# Tuning a nanobody against a glutaredoxin domain-containing protein

The target is a glutaredoxin domain-containing protein from unclassified Candidatus Peregrinibacteria.

Target sequence: MHTCLTMPTFDLYCFPHCVDCEMLKEELRRRKIPFSNHDVSSSAAELTSMKVLTEGIVHFPVLVVDKDTEHIRVAAGLEDAKWLL

Starting nanobody, numbered sequentially: QVQLQESGGGLVQPGGSLRLSCAASGLISDINIMSWYRQAPGKERELVATTWSDLDVIQYADSVKGRFTISRDNAKNTVSLQMNSLKPEDTAVYYCNLHEILEDGSENYWGQGTQVTVSS

Computed backbone of the complex, before any changes:
């Protein structure tokens, strides 16, 4: 499979003090993968946005690859998120 | 305006137990997070345990896992912290926090704290 000419994007949905979320952030940093962090505890709108992406599944951390594209991939939970890296 | 009242602190010997309670009064959002924090003299405030109102999400600091249990009663808007196998290192002022998740933002409320002292 050919690598895309653009780098994949990573959006992480978490909340403060989430242990598995911090473990995933450390793995992303270790691999030098830039990501955008979304705090789902900051508003009901943030939490709802995550739930739309996961089709209602709530299992942190949530990692979204290539958000807002037709190639979007969504993982809920630490182990599933690691598979997308 | 939400108010928080902690209770249950005190002096206990190492290996003993205490149960802290925090009652929230006022109008509280359906989606919220209640947490216990602690602060020892000369140290920064640190998270001890947290629980969400509507989600099955519970977190503990590594230092208290297996010894402390957080629970909540949503009908009474009360969170409790059962602290077992207490150590001198657990000595601190324990604070209750309520984090309300609102449609367009969030609000944080803090209690005044309750002292826990573990000493022989």
């Amino acid at each position: 499979m050919h690598t895309c000419l653009t780098m994949p994007t990573f959006d992480l949905y978490c909340f403060p003090h989430c242990v598995d979320c911090e473990m995933l952030k450390e793995e992303l940093r270790r691999r030098k993968i830039p990501f955008s962090n979304h705090d789902v505890s900051s508003s009901a709108a943030e939490l709802t946005s995550m739930k739309v992406l996961t089709e209602g599944i709530v299992h942190f951390p949530v990692l979204v690859v290539d958000k807002d594209t037709e190639h979007i991939r969504v993982a809920a939970g630490l182990e599933d998120a690691k598979w997308l890296l | 305006q939400v108010q928080l009242q902690e209770s249950g602190g005190g002096l206990v010997q190492p290996g003993g137990s205490l149960r802290l309670s925090c009652a929230a009064s006022g109008l509280i959002s359906d989606i919220n997070i209640m947490s216990w924090y602690r602060q020892a003299p000369g140290k920064e405030r640190e998270l001890v345990a947290t629980t969400w109102s509507d989600l099955d999400v519970i977190q503990y600091a590594d230092s208290v896992k297996g010894r402390f249990t957080i629970s909540r009663d949503n009908a009474k808007n009360t969170v409790s912290l059962q602290m077992n196998s207490l150590k001198p290192e657990d000595t601190a002022v324990y604070y209750c926090n309520l984090h309300e998740i609102l449609e367009d933002g969030s609000e944080n409320y803090w209690g005044q704290g309750t002292q826990v002292t573990v000493s022989s």

All structures and binding outcomes here are computed predictions, not laboratory measurements.

## Ile33→Arg + Leu102→Phe

Q: The binder's Ile33 (CDR1) grazes target Ser41, and its Leu102 (CDR3) shares a backbone hydrogen bond with target Ala44. What do larger side chains do?

A: Predicted affinity decreases sharply, and no reliable pose emerges. Either mutation may crowd the interface. The starting design remains the incumbent.

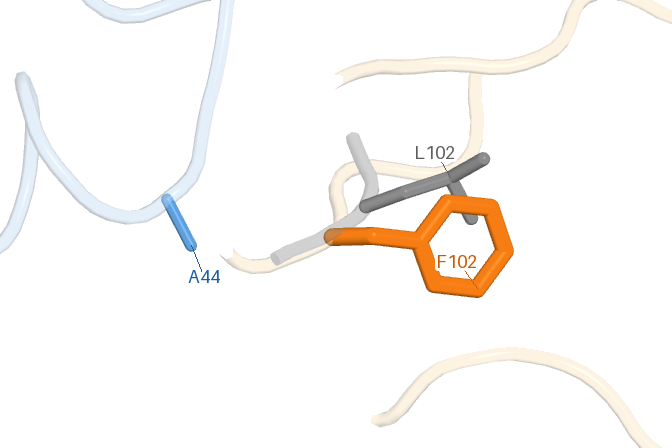
Leu102→Phe beside target Ala44, with the old side chain gray, the new one orange and the target blue. These views use one predicted model apiece and draw its polar contacts as dashes; only those that persist from model to model count as bonds in the text.

## Trp52→Met + Leu55→Ser

Q: In CDR2, Trp52 rests against target Phe15, Val40, Ser41 and Leu47, and Leu55 against target Val58. How do smaller residues fare?

A: The variant comes out behind in the prediction and cannot be placed confidently. Lost hydrophobic surface is a likely cause.

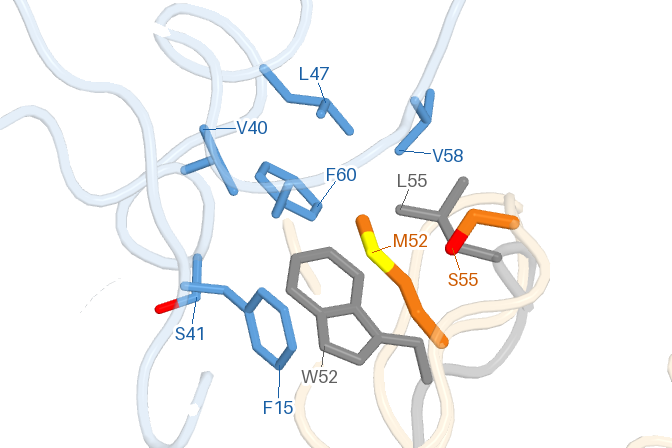
Trp52→Met + Leu55→Ser with target Phe15, Val40, Ser41, Leu47, Val58 and Phe60.

## Leu55→Arg + Leu102→Gly

Q: Leu55 contacts target Val58, and Leu102 bonds to target Ala44 through its backbone. What if both leucines go?

A: The modelled interaction gets much weaker, with no dependable pose. Arginine may suit the nonpolar patch poorly, and glycine may loosen CDR3.

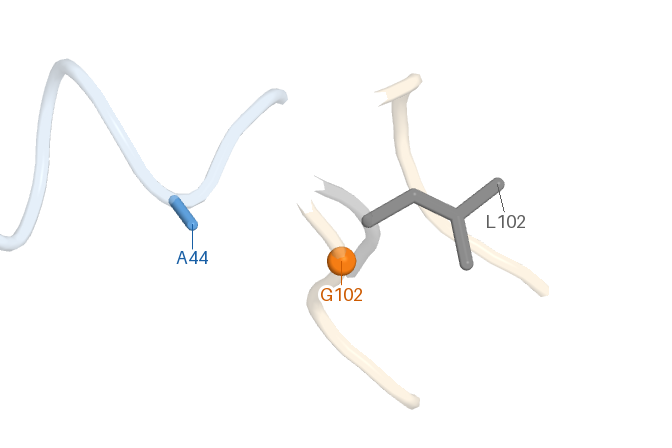
Leu102→Gly beside target Ala44.

## Val57→Ile

Q: Val57 in CDR2 lies against target Phe15 and Phe60. Does an extra carbon matter?

A: Predicted affinity increases, making this variant the incumbent. Ile57 meets the same rings and probably fills the space better. The binder's Gln59 also moves its hydrogen bond from the backbone of target Val19 to that of His17.

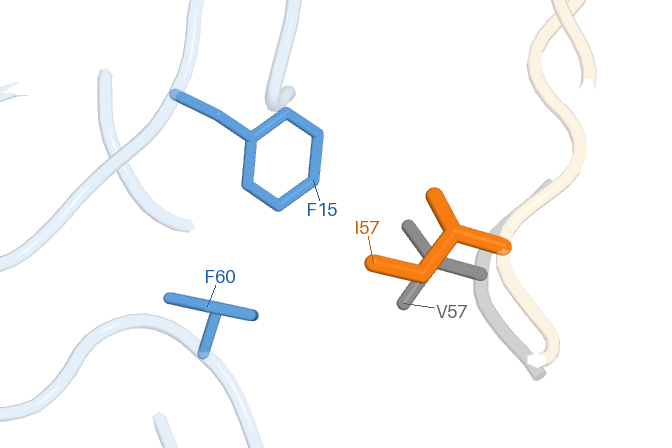
Val57→Ile with target Phe15 and Phe60.

## Gly105→Asn + Asn108→Asp

Q: In CDR3, Gly105 brushes target Ser42 and Ser43, while Asn108 has no lasting contact. What follows from mutating both?

A: The pair is predicted to be beneficial and is carried forward. Their contacts are unchanged, but the binder's Glu103 gains a backbone hydrogen bond with target Ala44, suggesting an indirect effect on loop shape.

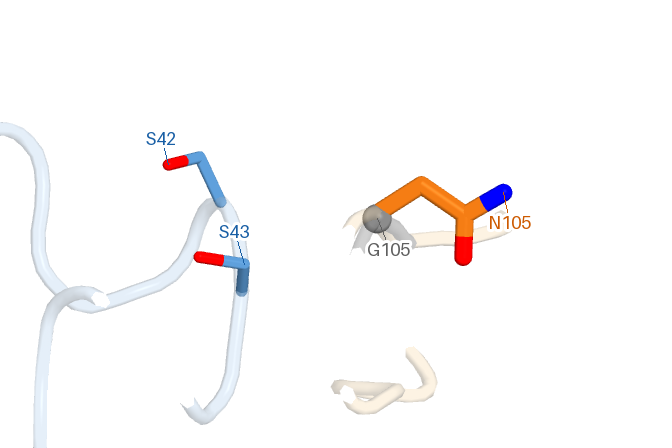
Gly105→Asn with target Ser42 and Ser43.

## Ile31→Leu + Gln59→Leu

Q: Ile31 (CDR1) touches target Leu47. Gln59 (CDR2) touches target Phe15 and His17, hydrogen-bonding to the latter's backbone. How do leucines compare?

A: They are predicted to be neutral, so the incumbent stays. Leu31 adds contact with target Ala44, while Leu59 keeps only the packing against His17. Gain and loss may cancel.

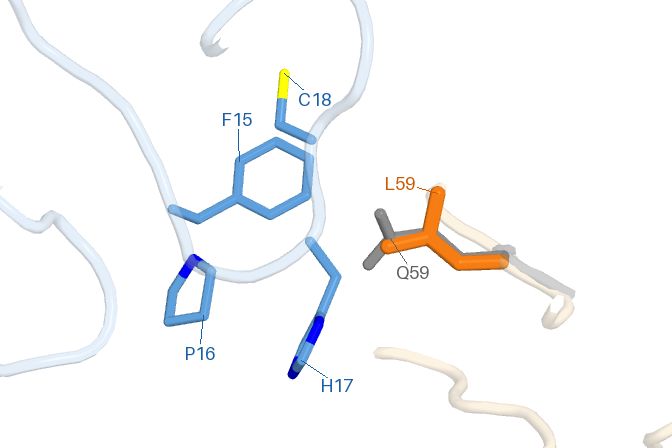
Gln59→Leu with target Phe15, Pro16, His17 and Cys18.

## Ile31→Asn + Ile57→Tyr

Q: Ile31 sits against target Leu47, and Ile57 against target Phe15 and Phe60. What do an amide and an aromatic ring bring?

A: Predicted affinity decreases. Both positions keep their partners, and the binder's Leu55 even reaches target Phe60, so the contacts do not explain the loss.

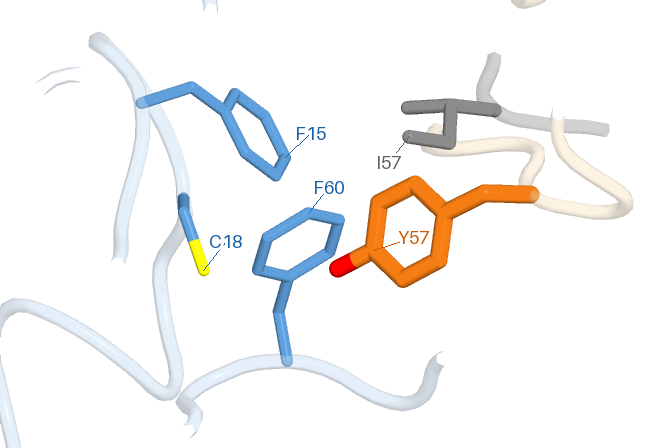
Ile57→Tyr with target Phe15, Cys18 and Phe60.

## Ile31→Asp + Ile101→Val

Q: Ile31 contacts target Leu47, while Ile101 (CDR3) spans target Ser41, Ser43 and Ala44. What happens when one becomes charged and the other shorter?

A: The modelled interaction gets stronger, and both mutations join the incumbent. The pose shifts: Asp31 has no stable contact, Val101 keeps only Ser41, and CDR3 loses hydrogen bonds to the target backbone at Ser41 and Ala44. In exchange, the binder's Ile33 meets target Phe15, and framework Tyr37 packs against and hydrogen-bonds to target His17. The new seating probably accounts for the gain, though neither mutation can be credited alone.

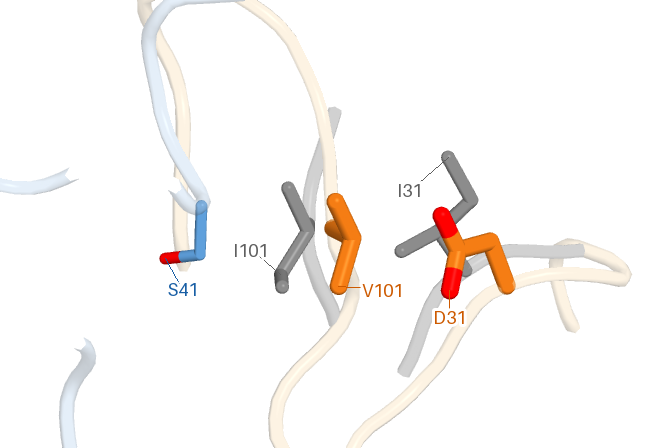
Ile31→Asp + Ile101→Val with target Ser41, the old binder overlaid on the new pose.

## Gln59→Tyr + Leu102→Thr

Q: Gln59 now lies against target Val19 and Asp20 and hydrogen-bonds to their backbone, while Leu102 skims target Ser41 and Ser42. How do the replacements perform?

A: They are predicted to be strongly deleterious, leaving no trustworthy pose. Tyrosine may fail to reproduce glutamine's hydrogen bonds, although Thr102 could also be responsible.

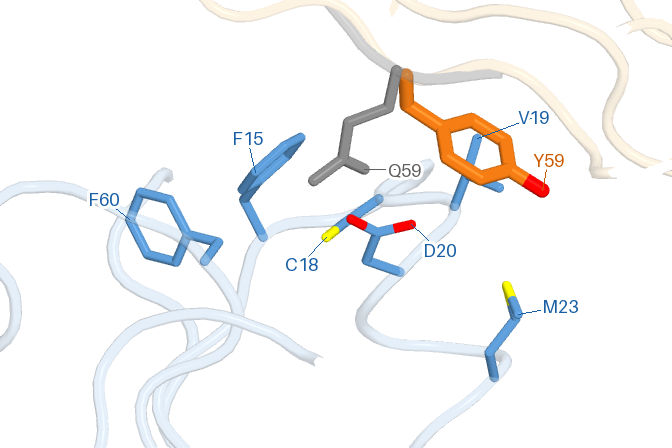
Gln59→Tyr overlaid on the earlier pose, with target Phe15, Cys18, Val19, Asp20, Met23 and Phe60.

## Val101→Ile + Ser106→Thr

Q: Val101 touches target Ser41, and Ser106, also in CDR3, has no consistent partner. What does adding a carbon to each do?

A: The variant comes out far behind in the prediction. Ile101 regains target Ser43 and Ala44, and Thr106 meets target Ser42. However, the pose shifts, and the binder's Ile33, Tyr37 and Leu47 lose their packing against target Phe15, His17 and Val19, respectively. That packing seems worth more than the added contacts.

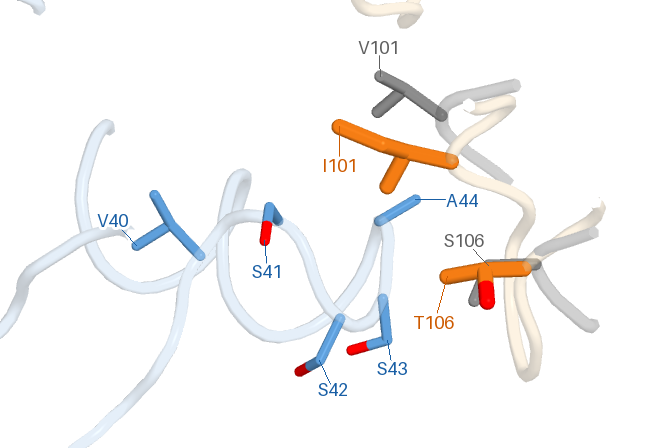
Val101→Ile + Ser106→Thr with target Val40 through Ala44, the old binder overlaid on the new pose.

## Ser53→Thr

Q: Ser53 in CDR2 makes no persistent target contact. What is the effect of an added methyl group?

A: Predicted affinity is about the same, and the incumbent stays. Thr53 also lacks a partner, which probably explains why.

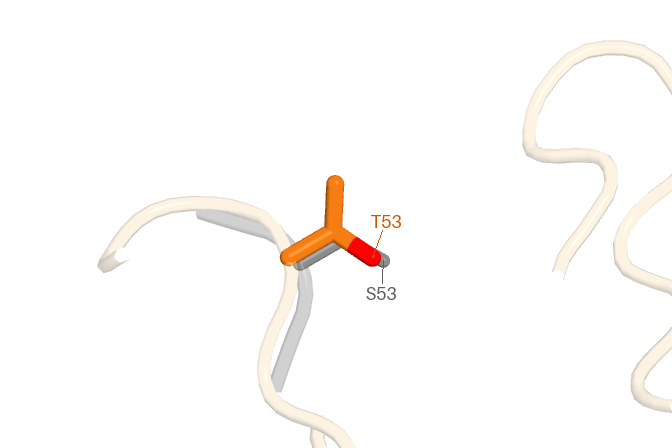
Ser53→Thr, with no target residue near enough to draw.

## Thr50→Ser + Val101→Glu

Q: Thr50 (CDR2) presses against target His17 and hydrogen-bonds to its backbone, while Val101 contacts target Ser41. What comes of trimming one and charging the other?

A: Predicted affinity decreases steeply, and the pose becomes uncertain. Serine may support His17 less well, or the longer, charged glutamate may not fit where valine does.

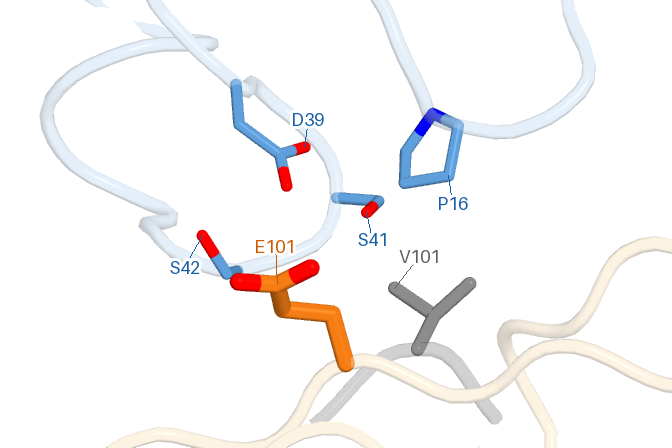
Val101→Glu overlaid on the earlier pose, with target Pro16, Asp39, Ser41 and Ser42.

## Ile58→Arg + Glu103→Thr

Q: Ile58 (CDR2) has no stable contact. Glu103 (CDR3) touches target Ser43 and hydrogen-bonds to the backbone of Ala44. Does mutating them matter?

A: The pair is predicted to be neutral and is not kept. Neither new residue engages the target, and the binder's Asp104 loses its backbone bond to target Ser42. Its Leu102 may compensate by bonding to target Ser41 and settling against Ser42 and Ser43.

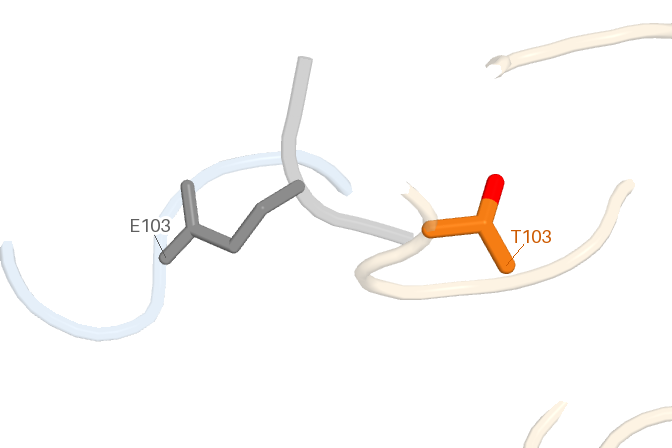
Glu103→Thr, the old binder overlaid on the new pose, with no target residue near enough to draw.

## Asn32→Ala + Asp104→Tyr

Q: Asn32 (CDR1) lacks a regular partner, and Asp104 (CDR3) shares a backbone hydrogen bond with target Ser42. How does this variant compare?

A: It comes out level in the prediction, leaving the incumbent in place. Neither new residue holds a contact, and the binder's Glu103 loses its bond to target Ala44. These hydrogen bonds may contribute little.

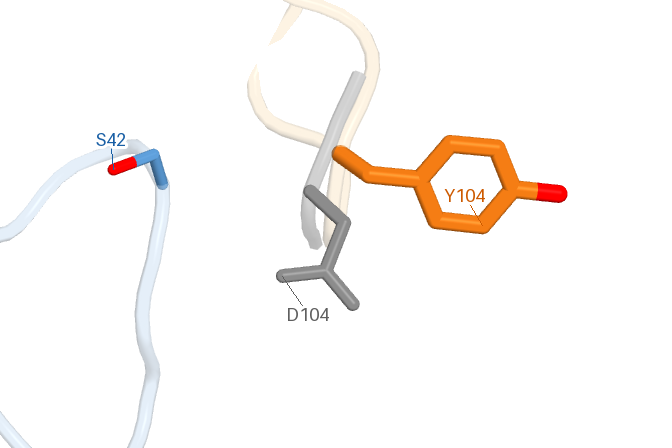
Asp104→Tyr beside target Ser42.

## Glu103→Phe + Ser106→Asp

Q: Glu103 engages target Ser43 and Ala44, while Ser106 has no lasting contact. What if they become aromatic and acidic, respectively?

A: The modelled interaction is essentially unchanged, and neither mutation is kept. Phe103 lies against Ser43 and Ala44, perhaps offsetting lost hydrogen bonds to target Ser42 and Ala44 and repulsion between Asp106 and target Asp39.

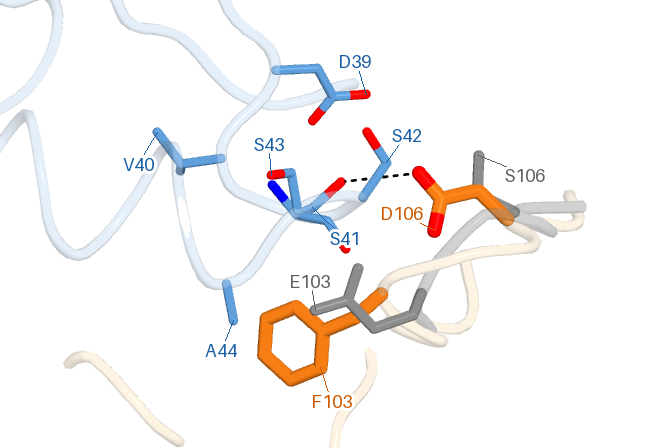
Glu103→Phe + Ser106→Asp with target Asp39 through Ala44.

## Leu55→Phe + His99→Arg

Q: Leu55 nestles among target Leu47, Val58 and Phe60. His99 (CDR3) touches target Pro16 and His17 and hydrogen-bonds to Ser41. What do bigger residues do here?

A: The modelled interaction gets far weaker. Phe55 loses Phe60, and Arg99 keeps only the Ser41 bond. The pose shifts, separating the binder's Ile33 from target Phe15 and its Tyr37 from target His17. Extra bulk at either position may unseat the binder.

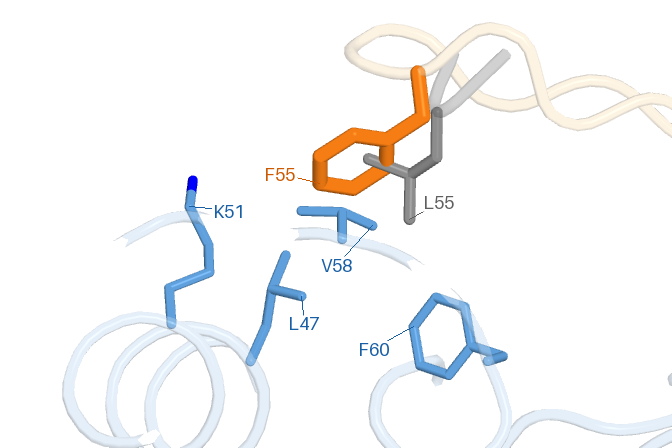
Leu55→Phe with target Leu47, Lys51, Val58 and Phe60.

## The resulting design and what the target wants

The best design carries Ile31→Asp + Val57→Ile + Ile101→Val + Gly105→Asn + Asn108→Asp. It comes out far ahead of the start in the prediction, with moderate confidence in its modelled interface.

Final sequence: QVQLQESGGGLVQPGGSLRLSCAASGLISDDNIMSWYRQAPGKERELVATTWSDLDIIQYADSVKGRFTISRDNAKNTVSLQMNSLKPEDTAVYYCNLHEVLEDNSEDYWGQGTQVTVSS

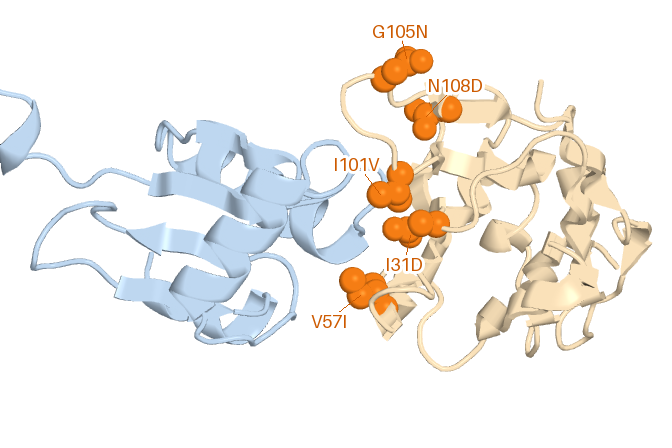
The final complex, with the target pale blue, the binder pale orange and side chains that differ from the start as orange spheres.

The predictions favor hydrophobic cover for target Phe15, Val40, Leu47, Val58 and Phe60, supplied by the binder's Ile33, Trp52, Leu55 and Ile57. Only Ile57 has a predicted benefit traceable to a single mutation.

They also favor enclosing target His17. The binder's Tyr37, Thr50, Asn97 and Asp108 offer it hydrogen bonds, while its Leu47 and His99 supply packing. Nearby, polar Gln59 bonds to the target backbone at Val19 and Asp20. Compact Val101, introduced together with Asp31, accompanies this pose.

Binder positions 32, 53, 58, 103 and 104 tolerate the mutations tried. Every variant replacing Leu55 or Leu102 lowers predicted affinity, although each carries another mutation. Above all, the predictions argue against trading packing at target Phe15 and His17 for more contact along Ser41 to Ala44.